Antibody Fv design against a Bacillales XRE family transcriptional regulator

The target is an XRE family transcriptional regulator from Bacillales, possibly a single domain of the full protein.

Target sequence: MRKIRNNLKSLLESKGWEQKKLSEVTGIREATISDMCRNINKMYSRQVLEKIADALEIDDINKIIEIENG

The site is mostly helical and rich in acidic side chains. It takes in the target's K21 to G27 stretch and a longer surface from R46 to I64, which includes the E57 to D60 loop. The binder is an antibody Fv, with its heavy chain and light chain each numbered sequentially.

Starting design: VH: QVQLVQSGGGVVQPRRSLRLSCAASGFTLYDSDMHWVRQAPGKGLEWVAVISPRSGDTYYADSVKGRFTVSRDNSKNTLYLQMNSLRAEDTSVYYCARREVLLGSDGRFGYFSDTWGQGTLVTVSS VL: QPVLTQPPSASGSPGQRVTISCSGSSSNIGSSNVNWYQQLPGTAPKLLIYSNNERASGVPDRFSGSKSGTSASLAISGLQSEDEAVYYCAARAGSDSRSVVFGGGTKLTVL

The two are predicted to dock like this:
Amino acid sequence: MRKIRNNLKSLLESKGWEQKKLSEVTGIREATISDMCRNINKMYSRQVLEKIADALEIDDINKIIEIENG
Amino acid sequence: QVQLVQSGGGVVQPRRSLRLSCAASGFTLYDSDMHWVRQAPGKGLEWVAVISPRSGDTYYADSVKGRFTVSRDNSKNTLYLQMNSLRAEDTSVYYCARREVLLGSDGRFGYFSDTWGQGTLVTVSS
Amino acid sequence: QPVLTQPPSASGSPGQRVTISCSGSSSNIGSSNVNWYQQLPGTAPKLLIYSNNERASGVPDRFSGSKSGTSASLAISGLQSEDEAVYYCAARAGSDSRSVVFGGGTKLTVL
């Protein structure tokens, strides 16, 4: 069975960004960003993913979310 | 309807200053990635500067860094370009544009400017 | 001097197909999507193609875009006199930069 997970925590660490910084740039609630970094979200809004990509200059959705084999 | 209306251009002497305005309607400028692009007479497009949504972080082309400043007044939904220490090579039509992002069906994010102001001519001449 | 290389001019007769090339590097076209803008004399640029091959709203399907490696191409089939304009390619300029790089523009003449 395949599962979806996100790499937001790793992305923020590589950019040297705190969750608060991403919240400020994107307008996404800090609680939502915290839940994503803990990989506990059941759903990912297209708009949230687009805002994150815009803030972090990401071209490929697979850098943010991916299918976990296993 | 989404629109950008520009003002503030004109003829100015070298080493002087000028401020361009770009008034937005139909969307919230504070939440938008806003760019300035210029075009010298008979020449191509040159990216100038950007201000990021919300936090307001700014980035500049090397040709204008230290002389130009992007700012916004969120209560007036208006973007500004403050141009100091103007040089003859700054003579251009200046455009403001909104960058948009869209997740495509191929899993890639597209970044593009679909909304442009009408352009404002700045002539730097003695 | 433009970072992306386009031919300075192109021409075709009505009804013909013309292509406009755009050559870049691994840091721009090779790593990000390409947009195309049409600029009629005295007007602001108008978005024509985004994300390499997606037409903007209201753009006829005779306009198409493609990308391969570090190069992109705009094709215009069924050429019409109103297609006479300057065409610019554009892409992002590297990681963590919000800057945009443009081609030098291609002036299309309809004979």
């Amino acid at each position: 069975m395949r599962k979806i997970r996100n790499n937001l925590k790793s992305l923020l660490e590589s950019k040297g960004w705190e969750q608060k910084k991403l919240s400020e740039v994107t307008g996404i609630r800090e609680a939502t960003i915290s839940d994503m970094c803990r990989n506990i979200n059941k759903m990912y809004s297209r708009q949230v993913l687009e805002k994150i990509a815009d803030a972090l200059e990401i071209d490929d959705i697979n850098k943010i979310i991916e299918i976990e084999n296993g | 309807q989404v629109q950008l209306v520009q003002s503030g251009g004109g003829v100015v002497q070298p080493r002087r200053s000028l401020r361009l305005s770009c008034a937005a309607s139909g969307f919230t400028l504070y939440d938008s990635d806003m760019h300035w692009v210029r075009q010298a007479p008979g020449k191509g497009l040159e990216w100038v500067a950007v201000i990021s949504p919300r936090s307001g972080d700014t980035y500049y082309a090397d040709s204008v860094k230290g002389r130009f400043t992007v700012s916004r007044d969120n209560s007036k939904n208006t973007l500004y370009l403050q141009m100091n220490s103007l040089r003859a090579e700054d003579t251009s039509v200046y455009y403001c544009a909104r960058r948009e992002v869209l997740l495509g069906s191929d899993g890639r994010f597209g970044y593009f400017s679909d909304t442009w102001g009408q352009g404002t001519l700045v002539t730097v001449s003695s | 001097q433009p970072v992306l290389t386009q031919p300075p001019s192109a021409s075709g007769s009505p009804g013909q197909r013309v292509t406009i090339s755009c050559s870049g590097s691994s840091s721009n076209i090779g790593s990000s999507n390409v947009n195309w803008y049409q600029q009629l004399p005295g007007t602001a640029p108008k978005l024509l193609i985004y994300s390499n091959n997606e037409r903007a709203s209201g753009v006829p399907d005779r306009f198409s875009g493609s990308k391969s490696g570090t190069s992109a191409s705009l094709a215009i089939s069924g050429l019409q006199s109103e297609d006479e304009a300057v065409y610019y390619c554009a892409a992002r300029a590297g990681s963590d930069s919000r800057s945009v790089v443009f081609g030098g523009g291609t002036k299309l003449t309809v004979l």

All structures here are computed, and the effect of each mutation is inferred from those predictions rather than measured. Each candidate is compared with the parent sequence, the best design up to that point.

The first candidate, heavy-chain P53D, is predicted to be a large step back from the parent sequence. The CDR-H2 proline only grazes target E24 and V25, and with aspartate the Fv has no reliable pose. Adding negative charge near target E24 and D54 may be the cause.

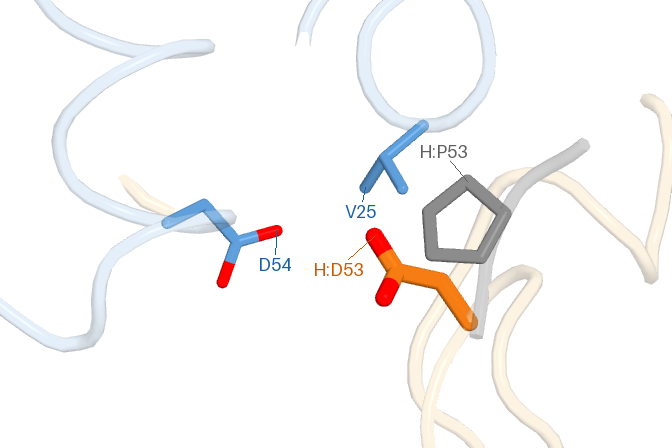
Heavy-chain P53D near target V25 and D54, with the old side chain in gray, the new one in orange and target residues in blue. Here and below, any dashes link polar atoms that lie close in one sampled model; the text follows the consensus of the predictions, so the two can differ.

When heavy-chain P53W is modeled, the complex is destabilized. The tryptophan packs against target T26 and K51 and hydrogen-bonds to target D54, far more contact than proline makes. However, heavy-chain D57 loses its salt bridge to target K21, and light-chain R92 and R98 lose part of their hold on target E57. The large ring seems to gain its contacts by shifting the rest of the interface.

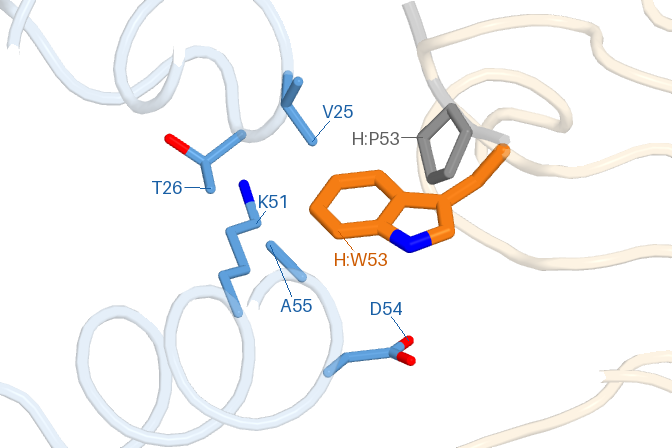
Heavy-chain P53W with target V25, T26, K51 and D54.

The predicted effect of heavy-chain S55K on binding is a large loss. This CDR-H2 serine lies lightly against target K21, E24 and V25, and the lysine variant cannot be placed with confidence. A lysine could pair with target E24, but it may be too long for the space or repelled by target K21.

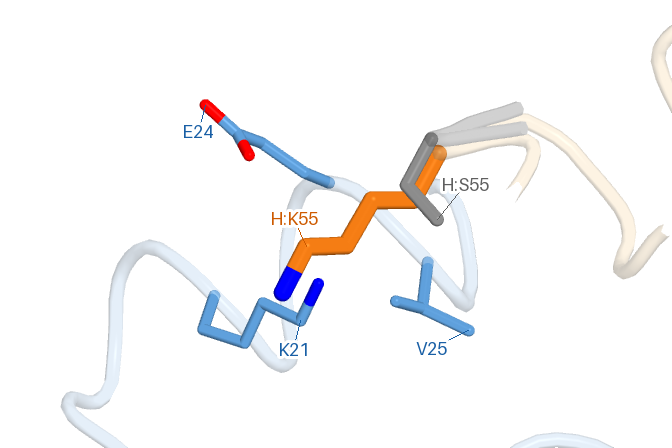
Heavy-chain S55K laid onto the parent pose, beside target K21, E24 and V25.

With heavy-chain Y111R in place, the binder is predicted to fall far below the parent sequence. The CDR-H3 tyrosine rests on target D54 and hydrogen-bonds to the backbone of target A53 and I58. Arginine gives no dependable pose despite the surrounding acids, which suggests that a flat ring matters more here than a complementary charge.

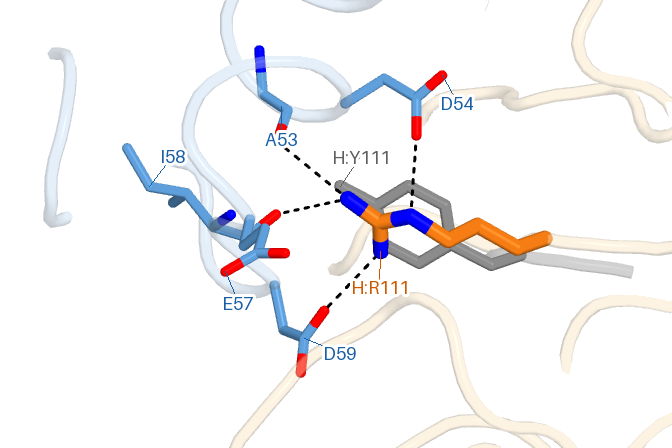
Heavy-chain Y111R with target A53, D54, E57 and I58.

Upon mutation to heavy-chain R108Q and light-chain R98P, the complex is predicted to form much less readily, and its arrangement becomes uncertain. Heavy-chain R108 only brushes target D59, whereas light-chain R98 in CDR-L3 forms a salt bridge with target E57 and hydrogen-bonds to the backbone of target D54 and A55. Proline cannot replace those interactions, though the two mutations are not tested separately.

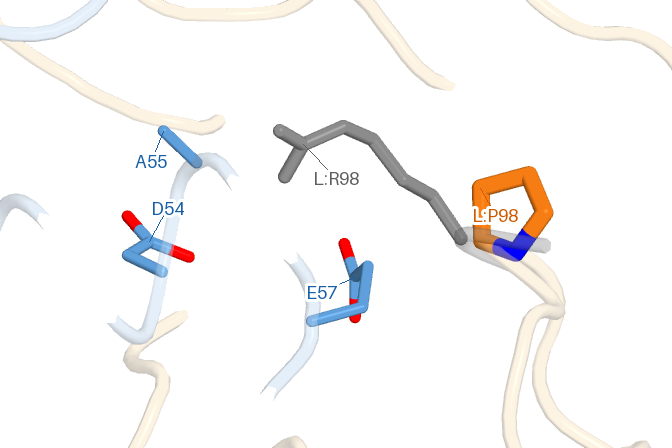
Light-chain R98P laid onto the parent pose, beside target D54, A55 and E57.

Heavy-chain F109L seems, in the prediction, to hurt binding badly. This CDR-H3 phenylalanine nestles among target L49, E50, A53, D59, D60, I61 and I64, while its backbone hydrogen-bonds to that of target D59. The leucine variant finds no convincing pose. Leucine is also hydrophobic, but probably too small and the wrong shape to fill this pocket.

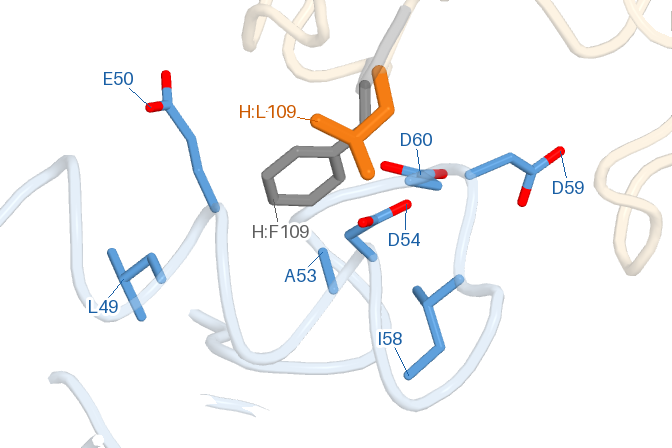
Heavy-chain F109L among target L49, E50, A53, D59 and D60.

Light-chain S32H is a predicted improvement on the parent sequence. The CDR-L1 serine hardly reaches target D59, while the longer histidine hydrogen-bonds to it. The likely benefit is an added polar partner for that acid with no other contact given up. This candidate becomes the parent sequence.

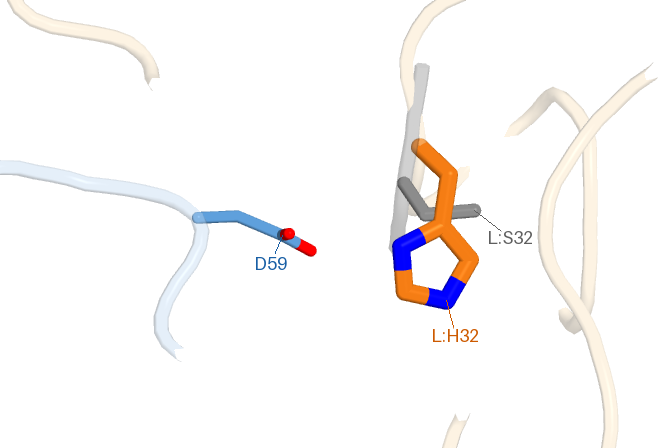
Light-chain S32H beside target D59.

When heavy-chain P53R and light-chain R92K are modeled together, the complex is less stable. The new heavy-chain arginine forms a salt bridge with target D54, as does light-chain R98. But light-chain R92 bridges both target E57 and D59, and lysine keeps only D59. Heavy-chain F109 also loses contact with target I58. Either mutation could be responsible, and the new salt bridges do not make up the difference.

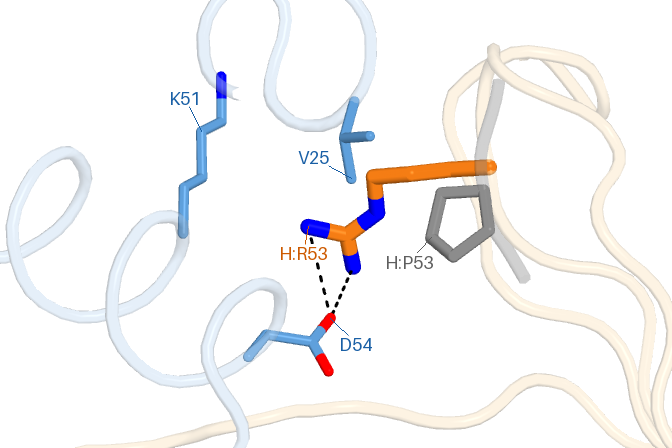
Heavy-chain P53R with target V25, K51 and D54.

For heavy-chain G107I with R108K, the binding prediction is a large loss, with no settled pose. In the parent sequence, heavy-chain G107 makes a backbone-to-backbone hydrogen bond with target I61, and heavy-chain R108 just skims target D59 and D60. A branched side chain in place of glycine could block that close approach, although the lysine may also contribute.

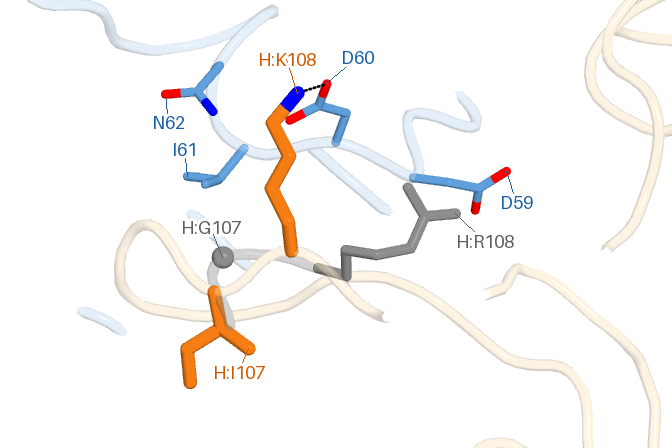
Heavy-chain G107I and R108K beside target D59, D60, I61 and N62.

With heavy-chain S52W, the binder is expected to perform far worse than the parent sequence. This CDR-H2 serine has no consistent target contact, and the tryptophan variant cannot be placed reliably. With no serine contact to lose, the contacts do not explain the result.

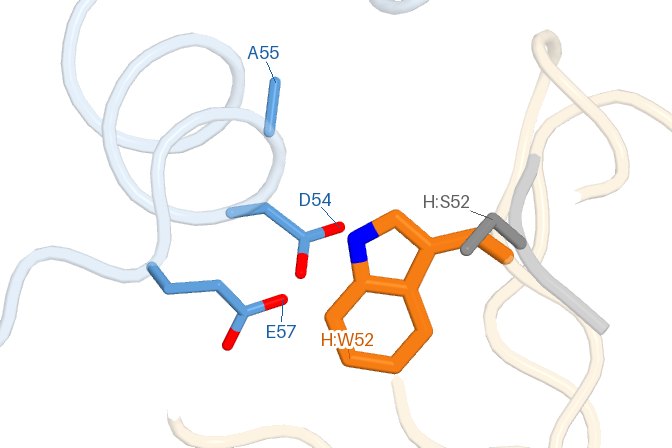
Heavy-chain S52W laid onto the parent pose, near target D54, A55 and E57.

Upon heavy-chain G107D, the modeled complex forms far less readily and has no trustworthy pose. Here the glycine is replaced on its own. Both substitutions tried at this position fit the idea that the backbone bond to target I61 needs glycine's small size or flexibility, and aspartate also adds charge near an acidic loop.

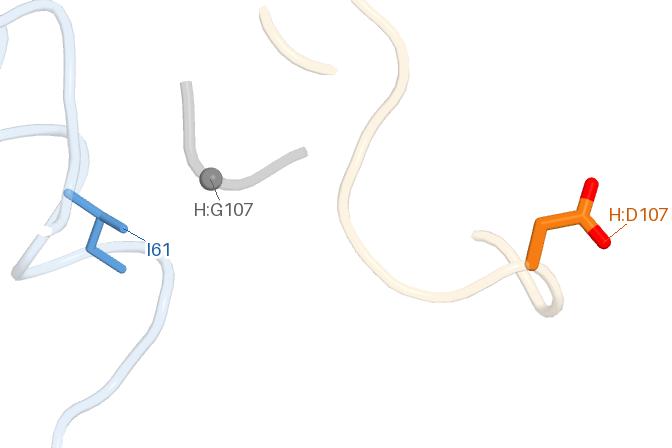
Heavy-chain G107D laid onto the parent pose, beside target I61.

Heavy-chain D33T combined with S52W appears to help predicted binding. In CDR-H1, heavy-chain D33 sits close to the like charge of target D54, and threonine turns that repulsion into a hydrogen bond. The tryptophan packs against target W17 and E57, while heavy-chain L103 gives up a backbone hydrogen bond to target R46. Since S52W alone fares very poorly in the same parent sequence, D33T is what makes it tolerable, perhaps by letting this side of the Fv settle against the target. D33T is not tested alone, and both mutations are carried forward.

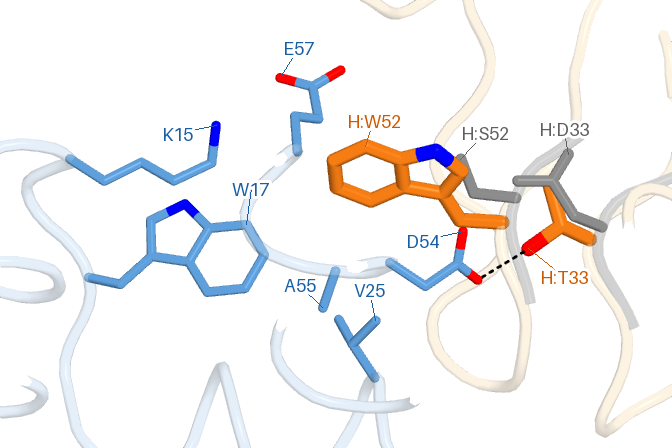
Heavy-chain D33T and S52W with target W17, V25, D54 and E57.

Heavy-chain F109L, tried on the updated parent sequence, is a large predicted regression. The phenylalanine occupies the same pocket, here also touching target I58, and leucine again leaves the pose unresolved. The mutations accepted elsewhere do not seem to lessen the need for this ring.

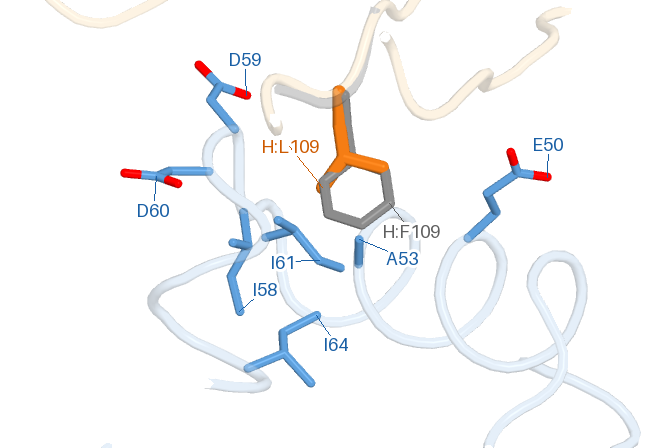
Heavy-chain F109L among target E50, A53, I58, I61 and I64.

When heavy-chain L102E and Y111F are modeled, the complex is stabilized. Heavy-chain position 102 only grazes target E50 as either residue. Phenylalanine at heavy-chain 111 gives up the hydroxyl's hydrogen bonds and packs against target A53, D54 and I58, so those bonds look dispensable. Nearby, heavy-chain R99 gains a hydrogen bond to the backbone of target D54, and both it and light-chain R92 gain salt bridges to target E57, while light-chain R98 loses its own. Neither mutation can be credited alone, and both join the parent sequence.

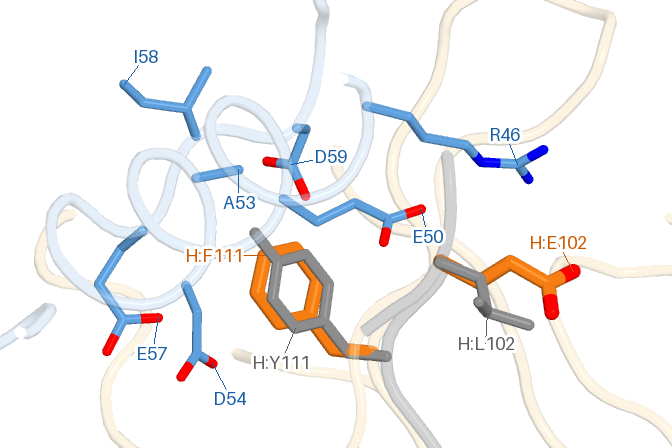
Heavy-chain L102E and Y111F with target R46, E50, A53, D54 and I58.

The prediction for heavy-chain F111R with light-chain D96L is a large loss of binding, with no clear pose. The ring that covers target A53, D54 and I58 is removed, along with a light-chain aspartate that scarcely meets target E57. The result agrees with the earlier arginine at heavy-chain 111, though an effect of D96L cannot be excluded.

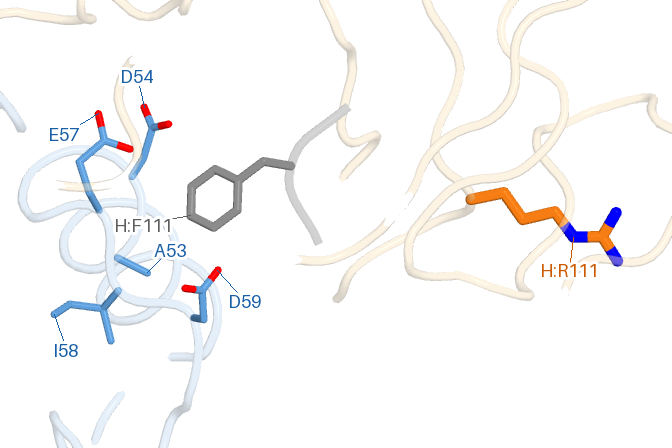
Heavy-chain F111R laid onto the parent pose, beside target A53, D54, E57 and I58.

With heavy-chain P53T, the binder is predicted to outperform the parent sequence. Proline brushes target E24, V25 and D54, and threonine makes no lasting contact at all. The changes are in its neighbors: heavy-chain W52 leaves target W17 and hydrogen-bonds to the side chain and backbone of target D54, and heavy-chain S55 packs against target V25. A small neutral residue may let CDR-H2 seat better than the charged or bulky ones tried in earlier parent sequences. The mutation is kept.

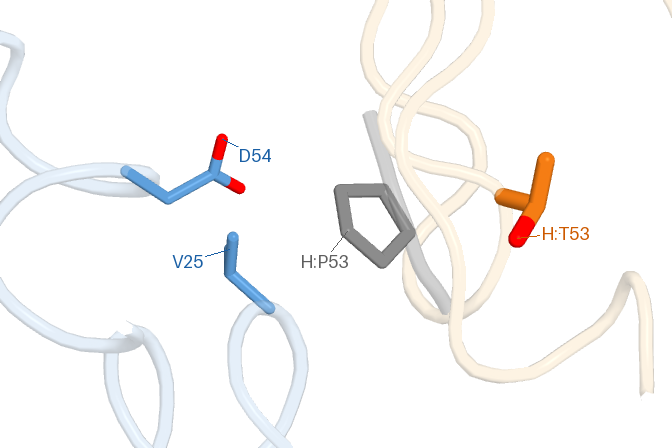
Heavy-chain P53T near target V25 and D54.

Upon heavy-chain T33Y and S55Y, the complex is expected to form much less readily. Heavy-chain Y33 rests on target D54 without the threonine's hydrogen bond, and heavy-chain Y55 spreads across target K21, E24 and V25. Heavy-chain R54 and R108 gain polar contacts, but heavy-chain W52 loses its hydrogen bonds to target D54 and heavy-chain D57 loses its salt bridge to target K21. The added bulk probably displaces CDR-H2, though the blame cannot be divided between the tyrosines.

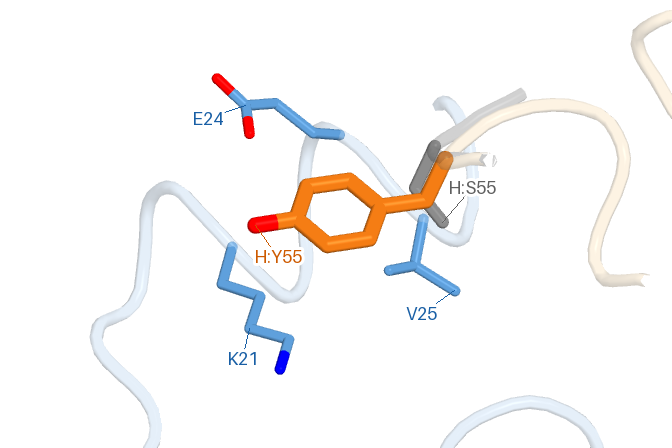
Heavy-chain S55Y with target K21, E24 and V25.

The best design overall carries heavy-chain D33T, S52W, P53T, L102E and Y111F, and light-chain S32H. It is predicted to bind far better than the starting design, with a confidently modeled interface.

Final design: VH: QVQLVQSGGGVVQPRRSLRLSCAASGFTLYDSTMHWVRQAPGKGLEWVAVIWTRSGDTYYADSVKGRFTVSRDNSKNTLYLQMNSLRAEDTSVYYCARREVELGSDGRFGFFSDTWGQGTLVTVSS VL: QPVLTQPPSASGSPGQRVTISCSGSSSNIGSHNVNWYQQLPGTAPKLLIYSNNERASGVPDRFSGSKSGTSASLAISGLQSEDEAVYYCAARAGSDSRSVVFGGGTKLTVL

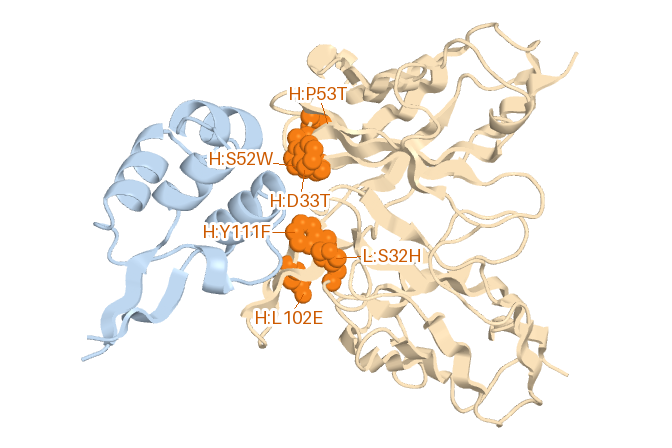
The final complex, with the target in pale blue, the binder in pale orange and side chains that differ from the start as orange spheres.

Against this target, the predictions favor a CDR-H3 anchored by heavy-chain F109 in the pocket around target L49, A53, I61 and I64, with glycine at heavy-chain 107 for the backbone approach to target I61 and an aromatic ring at heavy-chain 111. They favor neutral hydrogen-bond donors facing the target's acids: heavy-chain T33 together with W52 at target D54, and light-chain H32 at target D59. Heavy-chain R99 and light-chain R92 supply salt bridges to the same acidic patch, and heavy-chain D57 pairs with target K21. Heavy-chain 53 and 55 do best when small and uncharged. The changes to avoid are shrinking the heavy-chain F109 anchor, replacing the heavy-chain 111 ring with arginine, giving heavy-chain 107 a side chain, placing acids next to target D54, and adding bulk that gains contacts at the expense of existing polar ones.